# A minibinder against a Mucoromycotina peptidyl-prolyl cis-trans isomerase

Target isomerase, possibly a single domain of the protein: MARKVFFEIKIGDIASYKDELKRYNGAKTWVKQWHSTYGFASDDLDQLGAEDKETLNDILSNEPTATSEKWIVDAPTPLAGGQIVIELHDKECPKTCENFVQLCVGGKIGKSSKKPLHYKDTHMFRLVNDFMVQGGDVTRGDGSGGDSIYNGKFNDEKPGLSKKFTETGLVAMANSGKNSNTSQFFITLSDKHAQFDKINGKYVIFGQVIRGFDVLTAINQVSQVKEQPQSTITITNCGEIEI

Starting binder, 74 residues: QLRPGSPEKRAVLERFVAVKARRNARNEDEDEDEDEEAEEEDQAEEDALYAQLLDEDGRPLFSIGEYFRLLEQQ

Predicted starting complex, target first:
Amino acid sequence: MARKVFFEIKIGDIASYKDELKRYNGAKTWVKQWHSTYGFASDDLDQLGAEDKETLNDILSNEPTATSEKWIVDAPTPLAGGQIVIELHDKECPKTCENFVQLCVGGKIGKSSKKPLHYKDTHMFRLVNDFMVQGGDVTRGDGSGGDSIYNGKFNDEKPGLSKKFTETGLVAMANSGKNSNTSQFFITLSDKHAQFDKINGKYVIFGQVIRGFDVLTAINQVSQVKEQPQSTITITNCGEIEI
Amino acid sequence: QLRPGSPEKRAVLERFVAVKARRNARNEDEDEDEDEEAEEEDQAEEDALYAQLLDEDGRPLFSIGEYFRLLEQQ
């Protein structure tokens, strides 16, 4: 039975979005309390039209709490992203898949790195549009680190090494040479790319995306400079899917 | 301390990459206690070199593409 894992992905500045949402919720709570006093069409700020919001802004400009907390009357736009579900090739790559599942579930500490072995709150730090997106550096976050449940590197599993890169959504271990798998991985963003011929035989393919191709499309639209994404791509949650 | 693009930064980056290549080549026939101690010493050396490759804000002085190209040359 092939195991499945999920990633929840957000693209953008999560801290700024949370701040804006807090400032919006301040105004929203105030409107719920005072809407009838000022004759607004609704007690729900989400439902107010532009005219009521203009009036609300004028009123809030004289409210000390609204001014000091910098309330806003327009809801911030939710960050792009969503869920990716990956089906694992457990029969072909049992050691690689076990490591990946445990890094999705979390709870272990790397023996040599002393870092949590968990993909949650890590970034996809390397992007080559129409080729792949790479992440899973659980120790440094920038591509220079990584660790595993086996305390460092572990060997390539030949069945996964023998697979070819042929489509969008293949999941493979990143490495720094033969038998150097740790935690870094990449996901292909294209069905066809000139680089696939050059990387065949060098990386263990151990899974494939089965849901969330719209999220991969969104990731592929992020701009990058020198392979660094210009919008942060964060795994905000991850785990195993048991049904 | 180190300037982006300088020969000094490049030398430290090359040493950092060389340490990673050495760690990849380690013989797995060593016993567990020796492997663990050697791994901890290698981690400490790697961390020390990495610290020299950070700017004042803690950001790498190298690009991800630059790093992986050097790694491929090992």

The site on the target is mostly loops, notably R140 to S144, K153, S176 to S180 and K226 to Q228. Strands contribute F125, R126 and Q134. The binder meets this surface with three helices and the loop leading into helix 3. Every residue numbered above 100 here belongs to the target, and the rest belong to the binder.

All structures, and all verdicts on whether a mutation strengthens, weakens or maintains binding, come from computation rather than experiment. Each step is made from, and compared with, the parent, meaning the best design so far.

## Helix 3 and the target's strands

Step 1 is F68→Y, in helix 3, where the phenylalanine rests against target R126 and G143. Predicted affinity is about the same, and the parent stays. The tyrosine keeps R126 and hydrogen-bonds to Q134, while the G143 contact passes to binder I64. The site seems to accommodate the hydroxyl, but the new bond may only repay the cost of taking a polar group out of water.

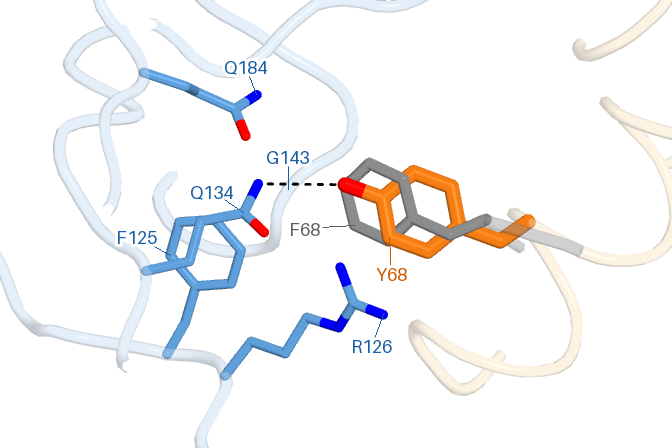
F68→Y among target F125, R126, Q134, G143 and Q184, with the old side chain in gray, the new one in orange and the target's residues in blue. Here and below, any dashes link polar atoms that lie close in one sampled model; the text follows the consensus of the predictions, so the two can differ.

## The acidic loop and helix 2

Step 2 combines E32→V and E46→L. E32, in a loop, has no lasting contact with the target, whereas E46, in helix 2, lies against target R140 and forms a salt bridge with it. Predicted affinity is lower, so neither mutation is kept. The variant cannot be placed on the target with confidence. Leucine's inability to pair with arginine is the likelier cause, though the two mutations are not tested apart.

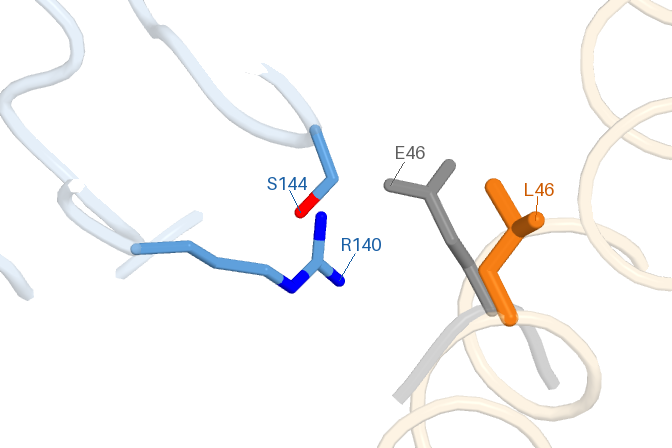
E46→L beside target R140 and S144.

Step 3, E36→K, reverses the charge of a helix 2 residue that forms a salt bridge with target K111. The mutation is predicted to be harmless, but brings no gain and is not adopted. The lysine finds no stable partner on the target. The original bridge probably adds little, as is common for charge pairs exposed to water.

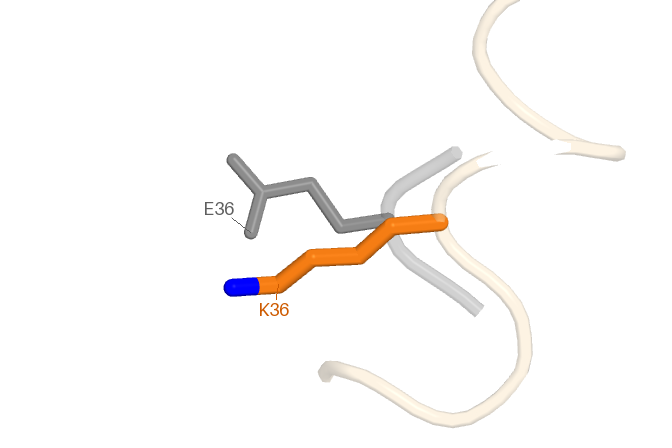
E36→K, with the parent overlaid on the variant's pose and no target residue near enough to draw.

Step 4 makes the same reversal at the glutamate paired with target R140: E46→K. Predicted affinity falls, and E46 stays. The lysine only grazes R140. Elsewhere, binder K20 is no longer close to R140 and gains a backbone hydrogen bond to target K153, while Y67 picks up G143. These adjustments apparently cannot make up for replacing an attractive charge with a repulsive one.

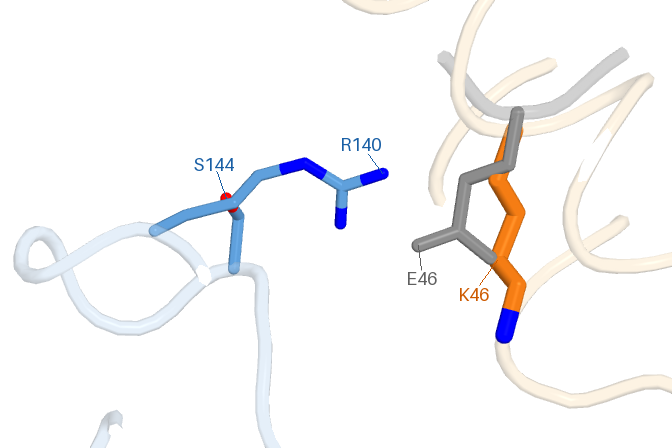
E46→K next to target R140 and S144.

Step 5, E46→W, puts a large aromatic ring in place of that same partner of R140. This is predicted to be very harmful, and the parent is unchanged. No reliable pose emerges. Tryptophan can stack on arginine in principle, but leucine, lysine and tryptophan at position 46 all accompany a predicted loss, which points to the missing carboxylate. Bulk may add to the penalty here.

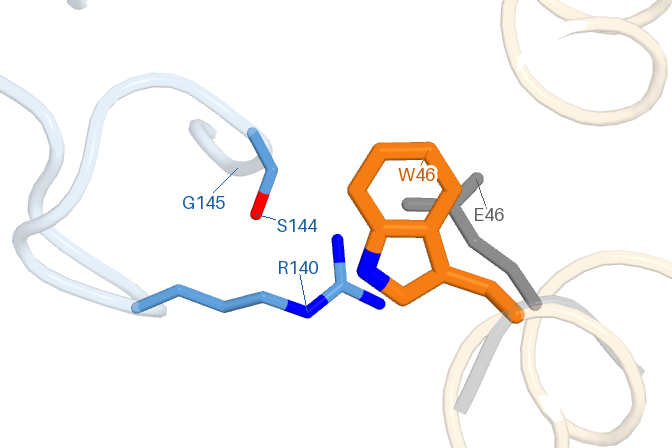
E46→W overlaid on the parent's pose, with target R140, S144 and G145.

## Around target D142

Step 6 is Y50→G. This helix 2 tyrosine lies against target R140 and D142 and hydrogen-bonds to D142. Predicted affinity is far lower, and the mutation is dropped. The variant's position on the target is uncertain. Glycine offers neither the ring nor the hydroxyl, and its flexibility may also weaken the helix.

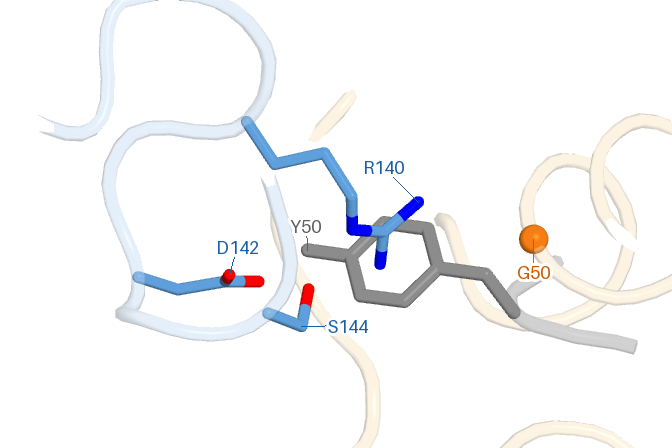
Y50→G near target R140, D142 and S144.

Step 7 pairs Y50→K with F68→W, replacing the tyrosine on target R140 and D142 and the phenylalanine on R126 and G143. Together they are predicted to be very harmful, and neither is retained. There is no dependable pose to inspect. Lysine could pair with D142, but it lacks a ring and would sit near the positive R140. Tryptophan might be too large for its space, although losing Y50 could explain the result by itself.

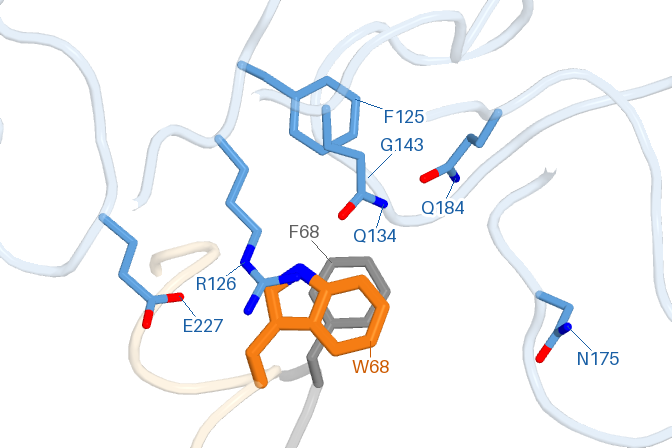
F68→W among target F125, R126, Q134, G143, N175, Q184 and E227.

Step 8 brings in R26→Y and P60→D. R26, in helix 1, makes no persistent target contact, while P60, in the loop before helix 3, sits against target D142. Predicted affinity drops steeply, so the parent stands. The binding arrangement is left in doubt. Aspartate would put a negative charge beside D142 and remove proline's restraint on the loop. That makes P60→D the main suspect, without clearing R26→Y.

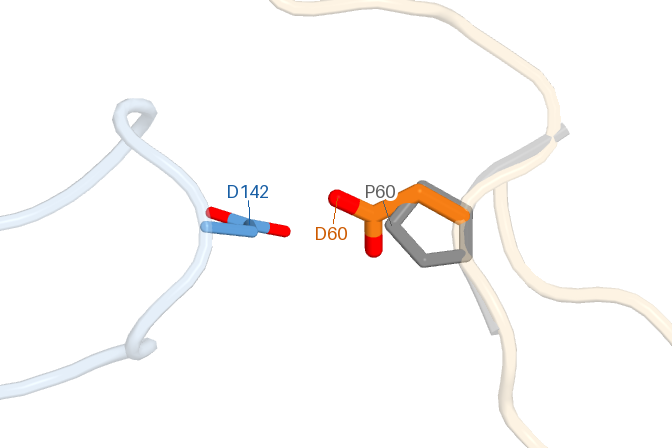
P60→D overlaid on the parent's pose, beside target D142.

Step 9 combines Y50→R, at the contact with target R140 and D142, with L71→N, where helix 3 touches target S176. Predicted affinity is much lower, and both are discarded. The modelled complex is too uncertain to supply contacts. Glycine, lysine and arginine at position 50 all accompany large predicted losses, suggesting that a possible charge pair with D142 is no substitute for the tyrosine. The share owed to L71→N is unknown.

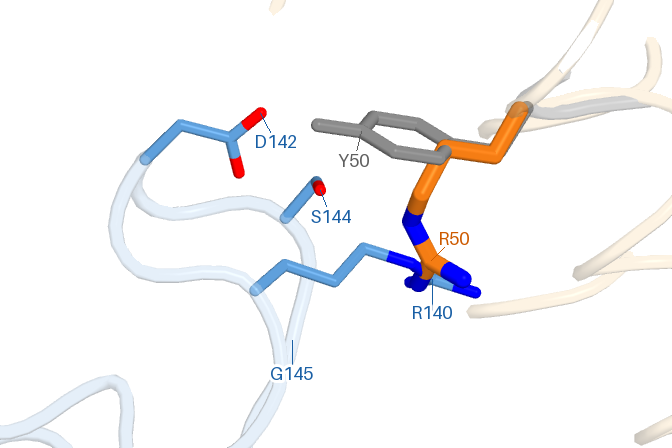
Y50→R overlaid on the parent's pose, with target R140, D142, S144 and G145.

## Helix 1

Step 10 is E28→A, at a helix 1 position with no consistent target contact. Predicted affinity is essentially unchanged, and the parent is kept. The alanine just brushes target K178, and binder Y67 gains contact with G143. Position 28 seems to lie at the rim, where shortening a side chain costs little.

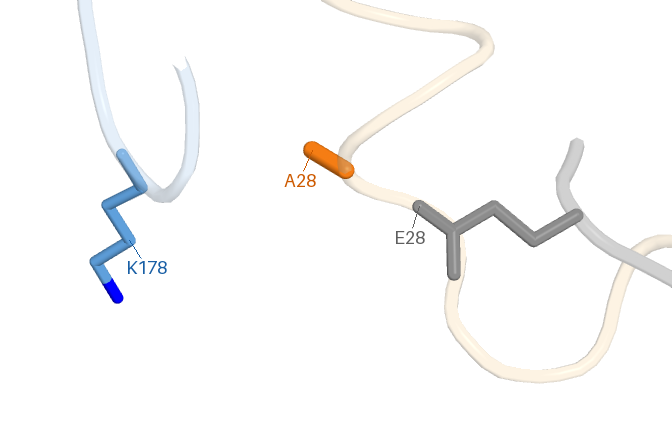
E28→A near target K178, with the parent overlaid on the variant's pose.

Step 11, F16→Q, replaces the helix 1 ring that lies against target R140 and S144. The mutation is predicted to be highly harmful, so F16 remains. No trustworthy pose is found. A flat ring can cover an arginine side chain and shelter nearby salt bridges from water, which a flexible, polar glutamine probably does poorly.

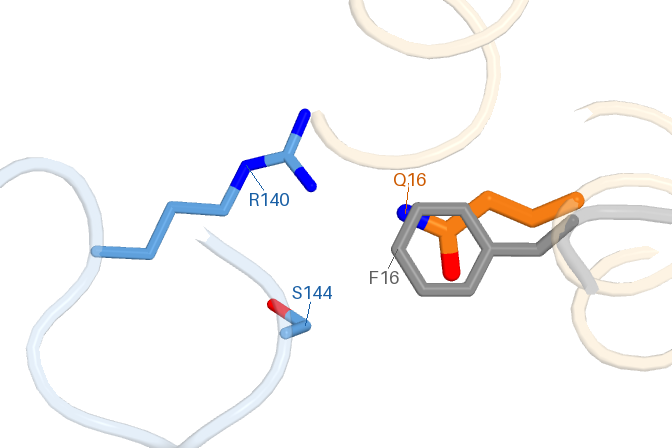
F16→Q beside target R140 and S144.

## Helix 3 and the loop before it

Step 12 is G65→A, near the start of helix 3, where the glycine has only glancing contact with target K226 and E227. Predicted affinity is higher, and this variant becomes the parent. The alanine nestles against both residues, and its backbone hydrogen-bonds to the backbone of K226. Binder I64 loses its contact with F125. The methyl group likely fills a small gap and steadies the helix, positioning the backbone for that bond.

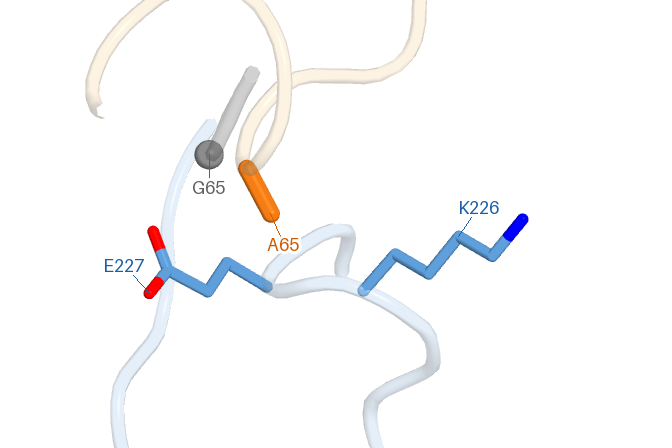
G65→A beside target K226 and E227.

Step 13 applies F16→K and F68→N to the new parent. F16 covers target R140 and S144, and F68 now contacts F125 as well as R126 and G143. Predicted affinity is far lower, and neither mutation goes forward. The variant has no well-defined placement. Both glutamine and lysine at position 16 accompany large predicted losses, consistent with a need for the ring. Asparagine would probably leave a gap at position 68, but its effect cannot be separated.

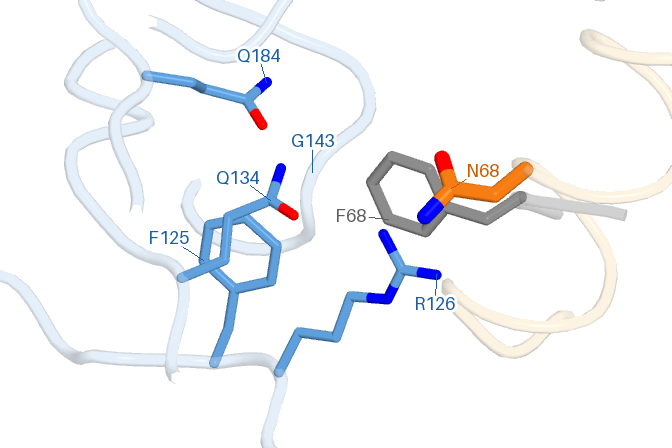
F68→N overlaid on the parent's pose, among target F125, R126, Q134, G143 and Q184.

Step 14 joins F62→H and I64→P. F62, in the loop, only skims target D142, while I64, at the start of helix 3, now lies against R126, E227 and Q228. The pair is predicted to be helpful, and both enter the parent. Each new residue has the same contacts as the one it replaces, so these do not explain the gain. Proline suits the first turn of a helix and may stiffen it, and binder R23 is no longer near the like charge of target K153. Neither mutation can be credited alone.

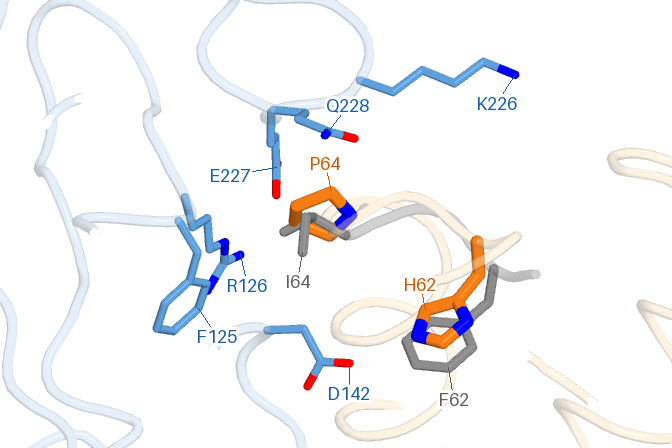
I64→P and F62→H, with target F125, R126, D142, K226, E227 and Q228.

Step 15, H62→Y, changes the loop histidine that lightly touches target D142. Predicted affinity holds about level, so H62 stays. The tyrosine hydrogen-bonds to D142. As in step 1, a new bond from a hydroxyl brings no clear benefit, perhaps because it replaces bonds to water.

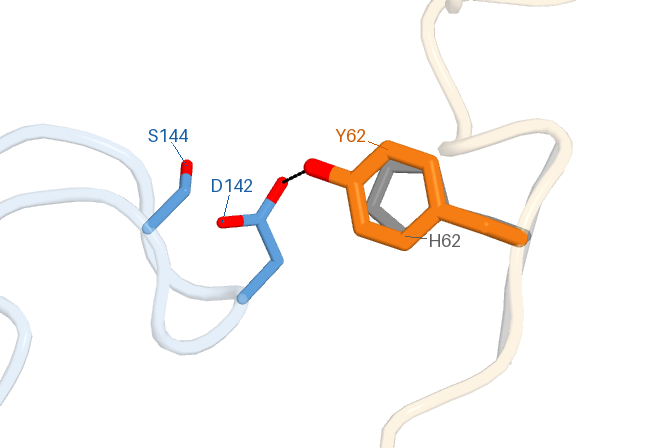
H62→Y near target D142 and S144.

## The whole interface

The best design carries F62→H, I64→P and G65→A. Its predicted affinity is far higher than that of the starting binder, and its interface is modelled with confidence.

Its sequence is: QLRPGSPEKRAVLERFVAVKARRNARNEDEDEDEDEEAEEEDQAEEDALYAQLLDEDGRPLHSPAEYFRLLEQQ

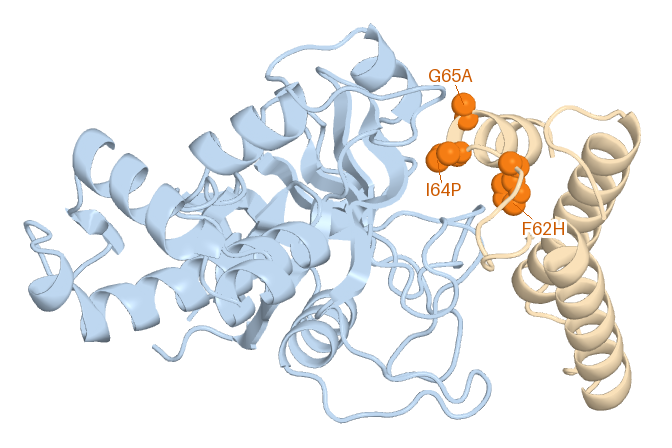
The whole final complex, with the target in pale blue, the binder in pale orange and the side chains that differ from the start as orange spheres.

The predictions favor a binder that surrounds target R140 with an aromatic ring at position 16, a carboxylate at 46 and a tyrosine at 50 that also bonds to D142. D47 adds a salt bridge to R140, and K20 and N24 hydrogen-bond to the loops at S144, K153 and S176, though these binder positions are untested.

Toward target R126 and the K226 to Q228 loop, the predictions favor alanine over glycine at 65, and proline at 64 together with histidine at 62. Phenylalanine and tyrosine serve about equally at 68. P60 and L71 are worth keeping, with the caution that each is changed only alongside another mutation. Positions 28 and 36 tolerate the substitutions tried.

The changes to avoid, by these predictions, are removing the rings at 16 or 50, losing the negative charge at 46, and probably placing an acid beside target D142. An extra hydrogen bond from position 62 or 68 is not enough by itself to raise predicted affinity.